How does a small helical binder hold a surface where greasy side chains sit right beside charged ones? This site on the putative HNH nuclease YajD from Clostridium mixes hydrophobic L71, M73, W78, I83, M85 and F148 with charged D81, K82 and E147, and much of it is loop. The structures and binding effects here were all computed, and none was measured.

Target sequence: MAILYKCRRRGCMKLAEEDSKYCSLHKDIELQRYKEYKRNKRNDKEYKKVNDFYNTKEWTRLRDLMRSEYLGMCVVCWAKDKIEMLHTIHHVEEVRDNFDRRLDASNLIGLCSSCHKRVHDEYKKGVQQKKNMQKILFGLIRKFGEEFKRNTGGV

Starting binder, 94 residues: DWERGFRDLERELDDEEERELLREAMRLIQDLMRRRRFSERELQETQREVAEIYQELADRLRRRGLEERARRLKRAIFRALYALQQARQERARR

Predicted structure:
């Protein structure tokens, strides 16, 4: 005599499959929930890794150096002939996306709060918009360096 | 040091209103720089005032086609404001 059990999904009246708590339909749904749970756990671990980095002395030292390198100014505003204090040293390739470049000075740009928000808004629009914005920012990093490297003339 | 770029530009400007704008920007920075200490608010207020003068003077120079002078002005202003930031940080540590 086989003992048959109902699917454990609330409100489901189907019989569970053999060796499962669920019917064929809800077995697939529960598999998708498990995959999402595992994905969320990986994301939480990566988030902690990024947060731990921002608390390191290595980052604090580099950030302070980069503020000096950018003369305390927003580089995007500088390119537009505007004067705005930088608020953030921004990773052009974000730490979450490329951890290996987290301490790469060529990946860092000084931005005011307003420009930082606009950059993030562009990053959120999609992969192509993010890549386009990153290209612009890398170009500004080079342009700023060329302007002030020539101006410091080796004295 | 930061003052030299201002004085060089002043000698090269051929319009008295432009020279007066440059002198005012220099004076604002000098006044704050001479203090023994000053607040972040005072720094930000000076930066805002200098930025307004810079925009007017840079616009005048560009309208006259004097792009190299506008570039030299921009560099001088940015270096001076950085010197002011450094002075505040140094004095806050004392």
């Amino acid at each position: 005599m086989a003992i048959l059990y109902k699917c454990r999904r609330r409100g489901c009246m189907k019989l569970a499959e053999e060796d499962s708590k669920y019917c064929s339909l809800h077995k697939d749904i529960e598999l998708q929930r498990y995959k999402e749970y595992k994905r969320n756990k990986r994301n939480d671990k990566e988030y902690k890794k990024v947060n731990d980095f921002y608390n390191t002395k290595e980052w604090t030292r580099l950030r302070d150096l980069m503020r000096s390198e950018y003369l305390g100014m927003c580089v995007v505003c500088w390119a537009k002939d505007k004067i705005e204090m930088l608020h953030t040293i921004h990773h052009v390739e974000e730490v979450r996306d490329n951890f290996d470049r987290r301490l790469d000075a060529s990946n860092l740009i000084g931005l005011c709060s307003s420009c930082h928000k606009r950059v993030h808004d562009e990053y959120k629009k999609g992969v192509q918009q993010k890549k386009n914005m990153q290209k612009i920012l890398f170009g500004l990093i080079r342009k700023f360096g060329e302007e002030f490297k020539r101006n410091t003339g080796g004295v | 040091d930061w003052e030299r770029g201002f004085r060089d530009l002043e000698r090269e400007l051929d319009d008295e209103e432009e020279r007066e704008l440059l002198r005012e920007a220099m004076r604002l920075i000098q006044d704050l720089m001479r203090r023994r200490r000053f607040s972040e608010r005072e720094l930000q207020e000076t930066q805002r005032e200098v930025a307004e003068i810079y925009q007017e003077l840079a616009d005048r120079l560009r309208r006259r086609g004097l792009e190299e002078r506008a570039r030299r002005l921009k560099r001088a202003i940015f270096r001076a404001l950085y010197a002011l930031q450094q002075a505040r940080q140094e004095r806050a540590r004392r």

The binder faced the site with helices 3 and 4. Each step made replacements in the template, meaning the best design so far.

Step 1 was K74E/R75K, on helix 4. K74 lay against target W78, hydrogen-bonded to its backbone and formed a salt bridge with target D81, while R75 paired with target E147. The variant was predicted to be a far weaker binder than the template. It could not be placed reliably. An acid facing D81 was a plausible cause, though R75K was not tested separately.

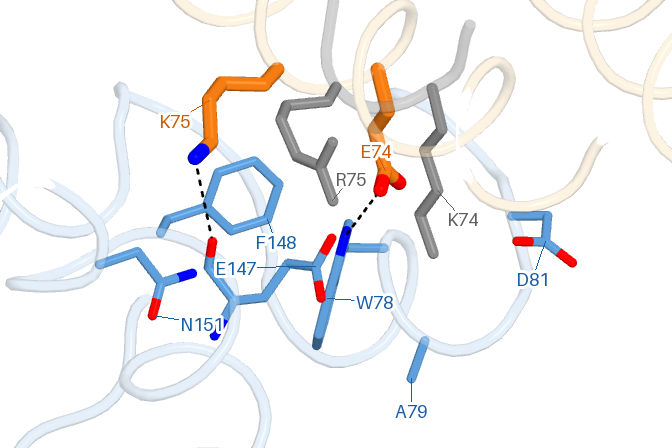
K74E/R75K near target W78, D81 and E147, with old side chains gray, new ones orange and target residues blue. In every panel, a dashed line is a polar contact in that particular model; the text follows the consensus of the predictions, so the two can differ.

Step 2, Y82Q, replaced a helix 4 tyrosine that contacted target S68 and L71 and hydrogen-bonded to S68. The computed verdict was beneficial, and this became the template. Q82 kept the L71 contact and bonded to the backbone of target F148, while binder Q44 and Y54 gained contacts with target M85 and K82. The slimmer amide may have let the helices settle more closely.

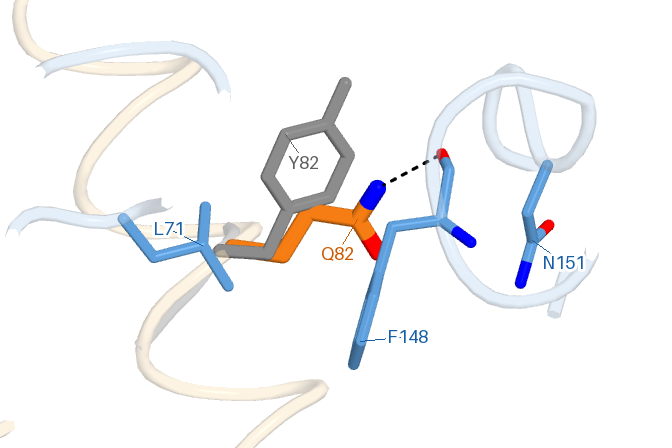
Y82Q near target L71, F148 and N151, with the old binder laid onto the new pose.

Step 3 tried I77Q/F78Y on helix 4. I77 only grazed target I83, but F78 nestled among target M73, W78, I83 and F148. Given this pair, the model expected greatly diminished binding. No dependable complex emerged. Burying a hydroxyl may have been costly, or losing the isoleucine may have disturbed the binder itself.

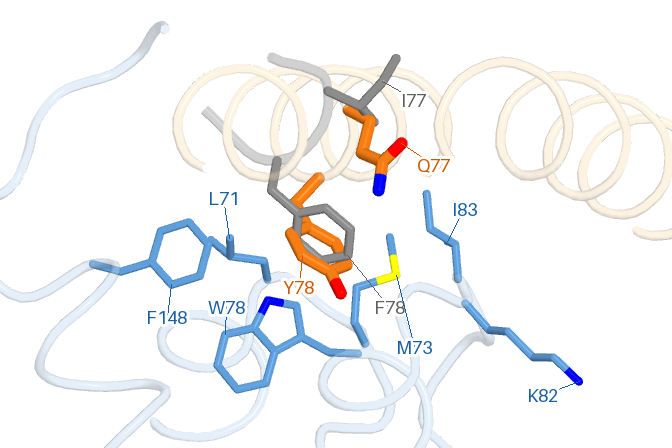
I77Q/F78Y beside target M73, W78, I83 and F148.

Step 4 was K74Y alone, removing the lysine that engaged target W78 and D81. This variant was a far weaker binder than the template in the prediction. Its placement was uncertain. Tyrosine can cover a hydrophobic surface but cannot form a salt bridge, so the lysine's charge and slender shape probably mattered.

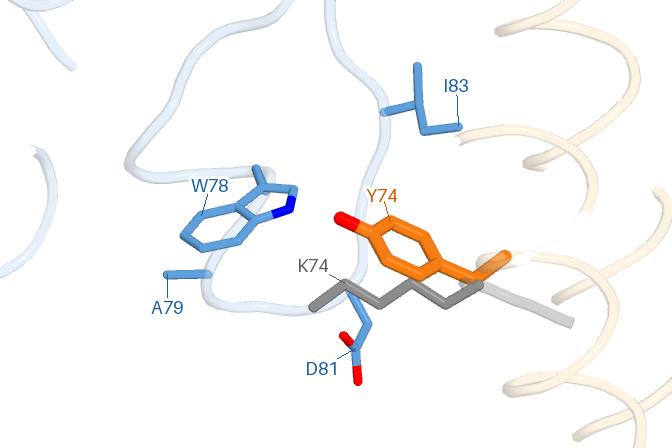
K74Y next to target W78 and D81.

Step 5, D1E, changed the binder's first residue, which had no lasting target contact. The predicted effect was inconsequential. E1 found no steady partner either, so the template stayed.

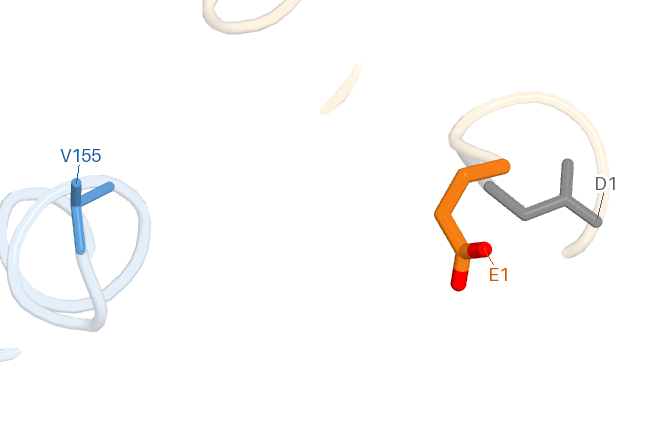
D1E, with target V155 drawn.

Step 6 combined F78L/Q85E on helix 4. F78 occupied its hydrophobic patch, and Q85 contacted target S68 and L71, hydrogen-bonding to S68. With these replacements, modelled binding was diminished. L78 only brushed the patch, and E85 held S68 but lost L71. Binder Q44 also left target M85, and binder R79 lost a salt bridge to target E147. Looser packing was a likely reason, but either replacement could have caused it.

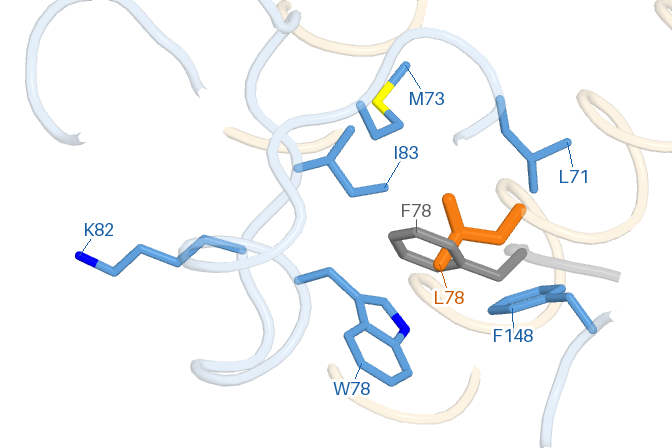
F78L among target L71, M73, W78 and F148.

Step 7 was A51N/F78V. A51, on helix 3, rested against target I83, which F78 also touched along with target M73, W78 and F148. The variant came out as a far weaker predicted binder. It had no trustworthy binding geometry. Valine is short and a poor helix former, and asparagine put a polar group beside I83, so both were suspects.

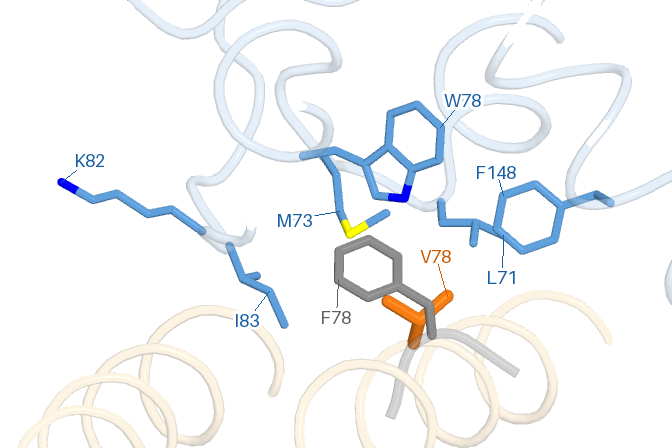
F78V with target M73, W78, I83 and F148.

Step 8 tried Q55N/Q89E. Q55, on helix 3, skimmed target K82 and I83, while Q89, on helix 4, hydrogen-bonded to target S68. The calculation judged the pair beneficial, and both were carried forward. N55 bonded to the I83 backbone, whereas E89 kept only a faint S68 contact. The shorter amide seemed to fit the loop well, although its contribution was not isolated.

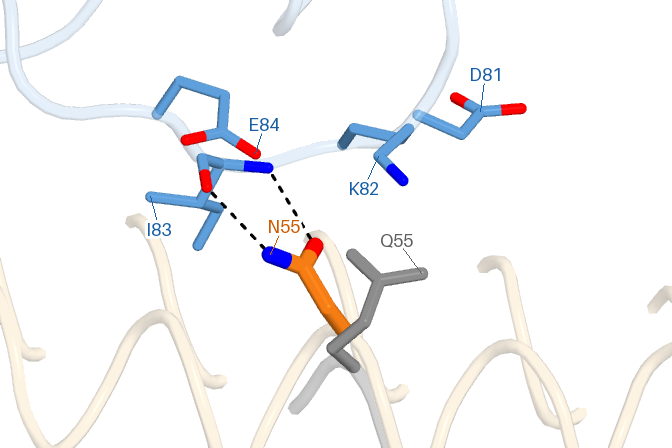
Q55N along target D81, K82, I83 and E84.

Step 9 was L81M/Q85H, on helix 4. L81 lightly touched target M73 and I83, and Q85 engaged target S68 and L71. Here the model expected essentially unaltered binding, so neither was kept. M81 settled against M73, and H85 traded the S68 hydrogen bond for one to the L71 backbone. The gains and losses may have cancelled.

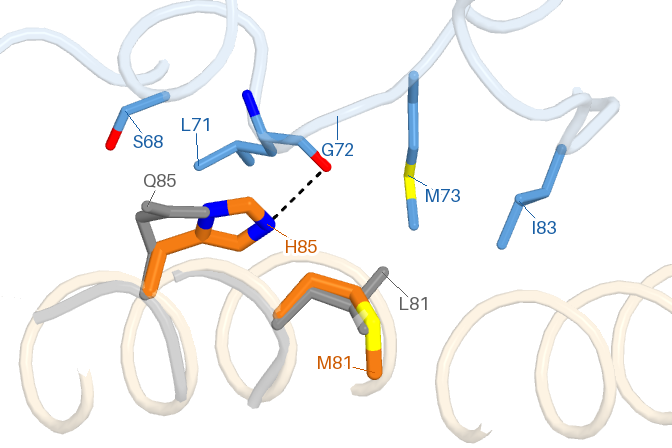
L81M/Q85H near target S68, L71, M73 and I83.

Step 10, A51Y/K74E, replaced the alanine against target I83 and the lysine holding target W78 and D81. The variant was predicted to bind far more weakly than the template. Y51 reached target I83, M85 and the L71 backbone, but the binder shifted, E74 had no stable partner, and binder Y54 lost target D81 and K82. Both the added bulk and the charge reversal could have displaced it.

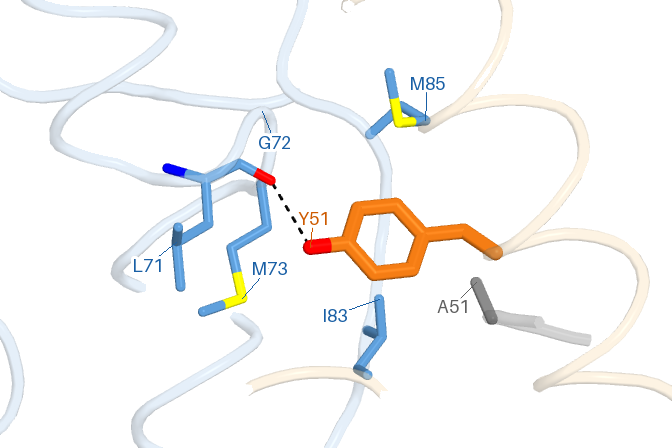
A51Y near target L71, I83 and M85.

Step 11 was N55M/R62Q, on helix 3. N55 bonded to the backbone of target I83, and R62 had marginal contact with target D81. The computed verdict was strongly detrimental. M55 leaned on target K82, and Q62 made no steady contact. Methionine cannot supply the amide's hydrogen bond, which was the likelier loss given how little R62 touched.

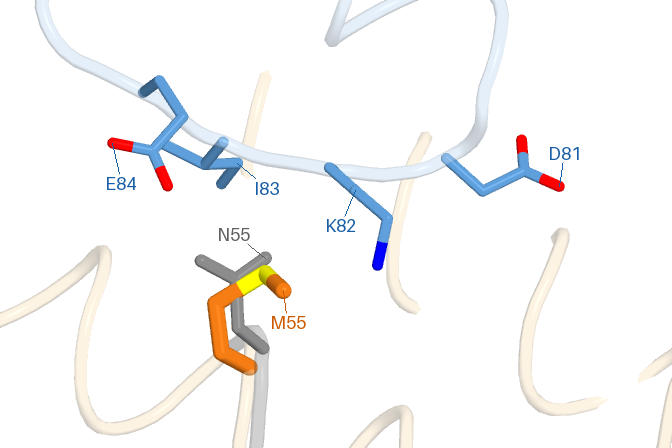
N55M alongside target K82 and I83.

Step 12 paired R62M/F78L, changing the arginine at the fringe of target D81 and the phenylalanine in the hydrophobic patch. Expected binding was about unaltered, and the template stood. M62 had no consistent contact, while L78 sat against target M73, W78 and F148. Leucine could evidently serve here, and the arginine looked dispensable. That cast suspicion on Q85E in step 6 and N55M in step 11, though the step 6 template was different.

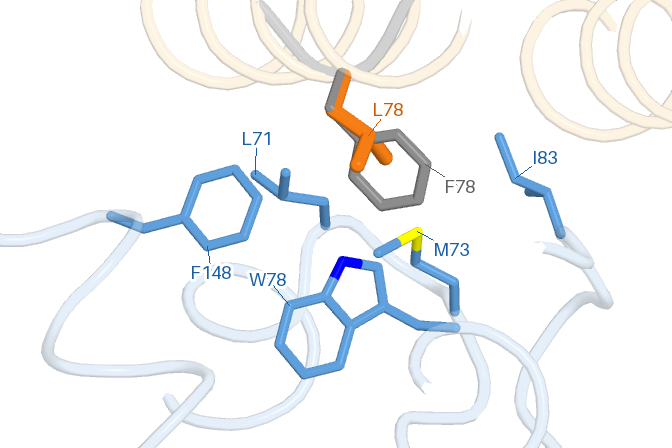
F78L with target M73, W78 and F148.

Step 13 tried Q47Y/Q82E. Q47, on helix 3, touched target M85 and bonded to the target L71 backbone. Q82 contacted target L71 and F148 and bonded to the F148 backbone. This was a far weaker binder than the template, by prediction. Y47 retained only M85, and E82 only L71. A carboxylate cannot donate a hydrogen bond to a backbone carbonyl, which may explain the loss of F148.

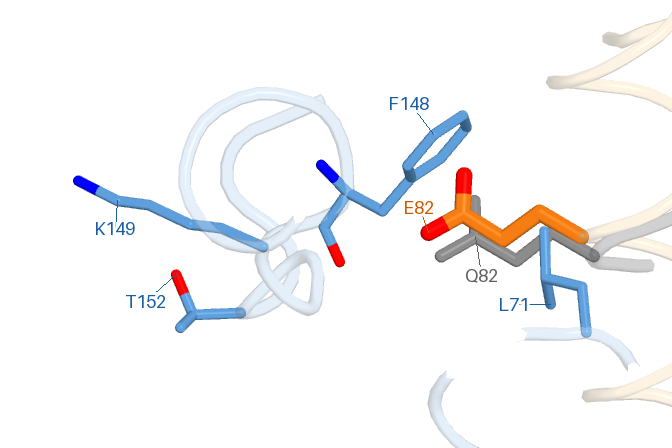
Q82E near target L71, F148 and T152.

Step 14 was Q47Y/A58Y, on helix 3. Q47 again started out against target L71 and M85, while A58 had no regular target contact. The modelled effect was beneficial, making this the template. Y47 covered target L71, G72 and M85 and bonded to the L71 backbone, and Y58 lay against target D81 and hydrogen-bonded to it. Binder Y54, N55 and F78 gained contacts, though F78 lost target I83 and binder Q85 lost its bond to target S68. The tyrosines probably helped by adding both surface and hydrogen bonds. Their shares were unresolved, but Q82E now looked the likelier problem in step 13.

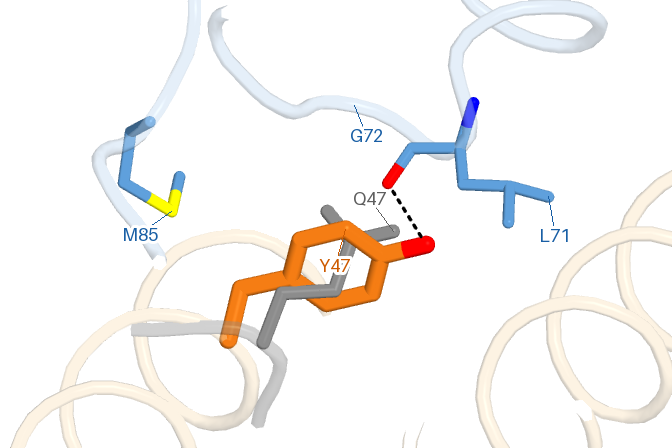
Q47Y beside target L71, G72 and M85.

Step 15, D1S/R75A, replaced the free terminal aspartate and a helix 4 arginine that by then only grazed target N151. Given these changes, the model expected much the same binding, and they were not kept. Neither new residue held a target contact, consistent with both positions being peripheral.

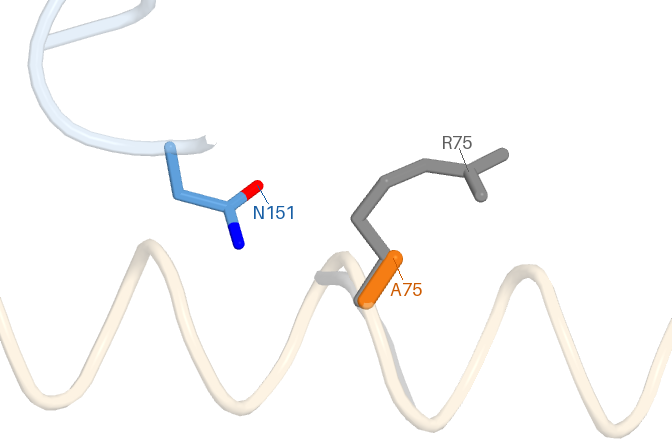
R75A near target N151.

The best design was therefore the step 14 template, carrying Q47Y/Q55N/A58Y/Y82Q/Q89E. It was predicted to bind far better than the start, with a confidently modelled interface.

Final binder: DWERGFRDLERELDDEEERELLREAMRLIQDLMRRRRFSERELQETYREVAEIYNELYDRLRRRGLEERARRLKRAIFRALQALQQAREERARR

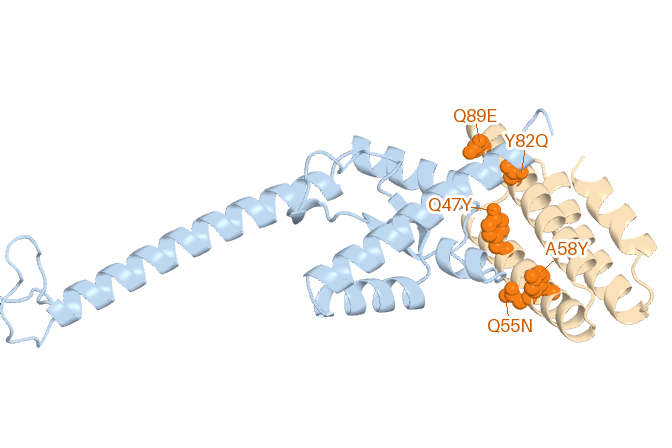
The final complex, with the target pale blue, the binder pale orange and side chains that differ from the start as orange spheres.

For this target, the predictions favored a hydrophobic center surrounded by well-fitted hydrogen bonds. On binder helix 4, that meant a large nonpolar residue at 78 against target M73, W78 and F148, where phenylalanine served and leucine was tolerated in one setting. It also meant lysine at 74 for target W78 and D81, and glutamine at 82 for the target F148 backbone. On helix 3, the favored arrangement had small A51 against target I83, N55 reaching its backbone, and tyrosines at 47, 54 and 58 covering the loops. Binder positions 1, 62 and 75 appeared forgiving.

The clearest thing to avoid was replacing binder K74, since every variant that did so lost heavily in predicted binding. Acids at binder positions 82 and 85, tyrosine or valine at 78, larger residues at 51 and methionine at 55 were also disfavored, though each was seen only alongside another replacement.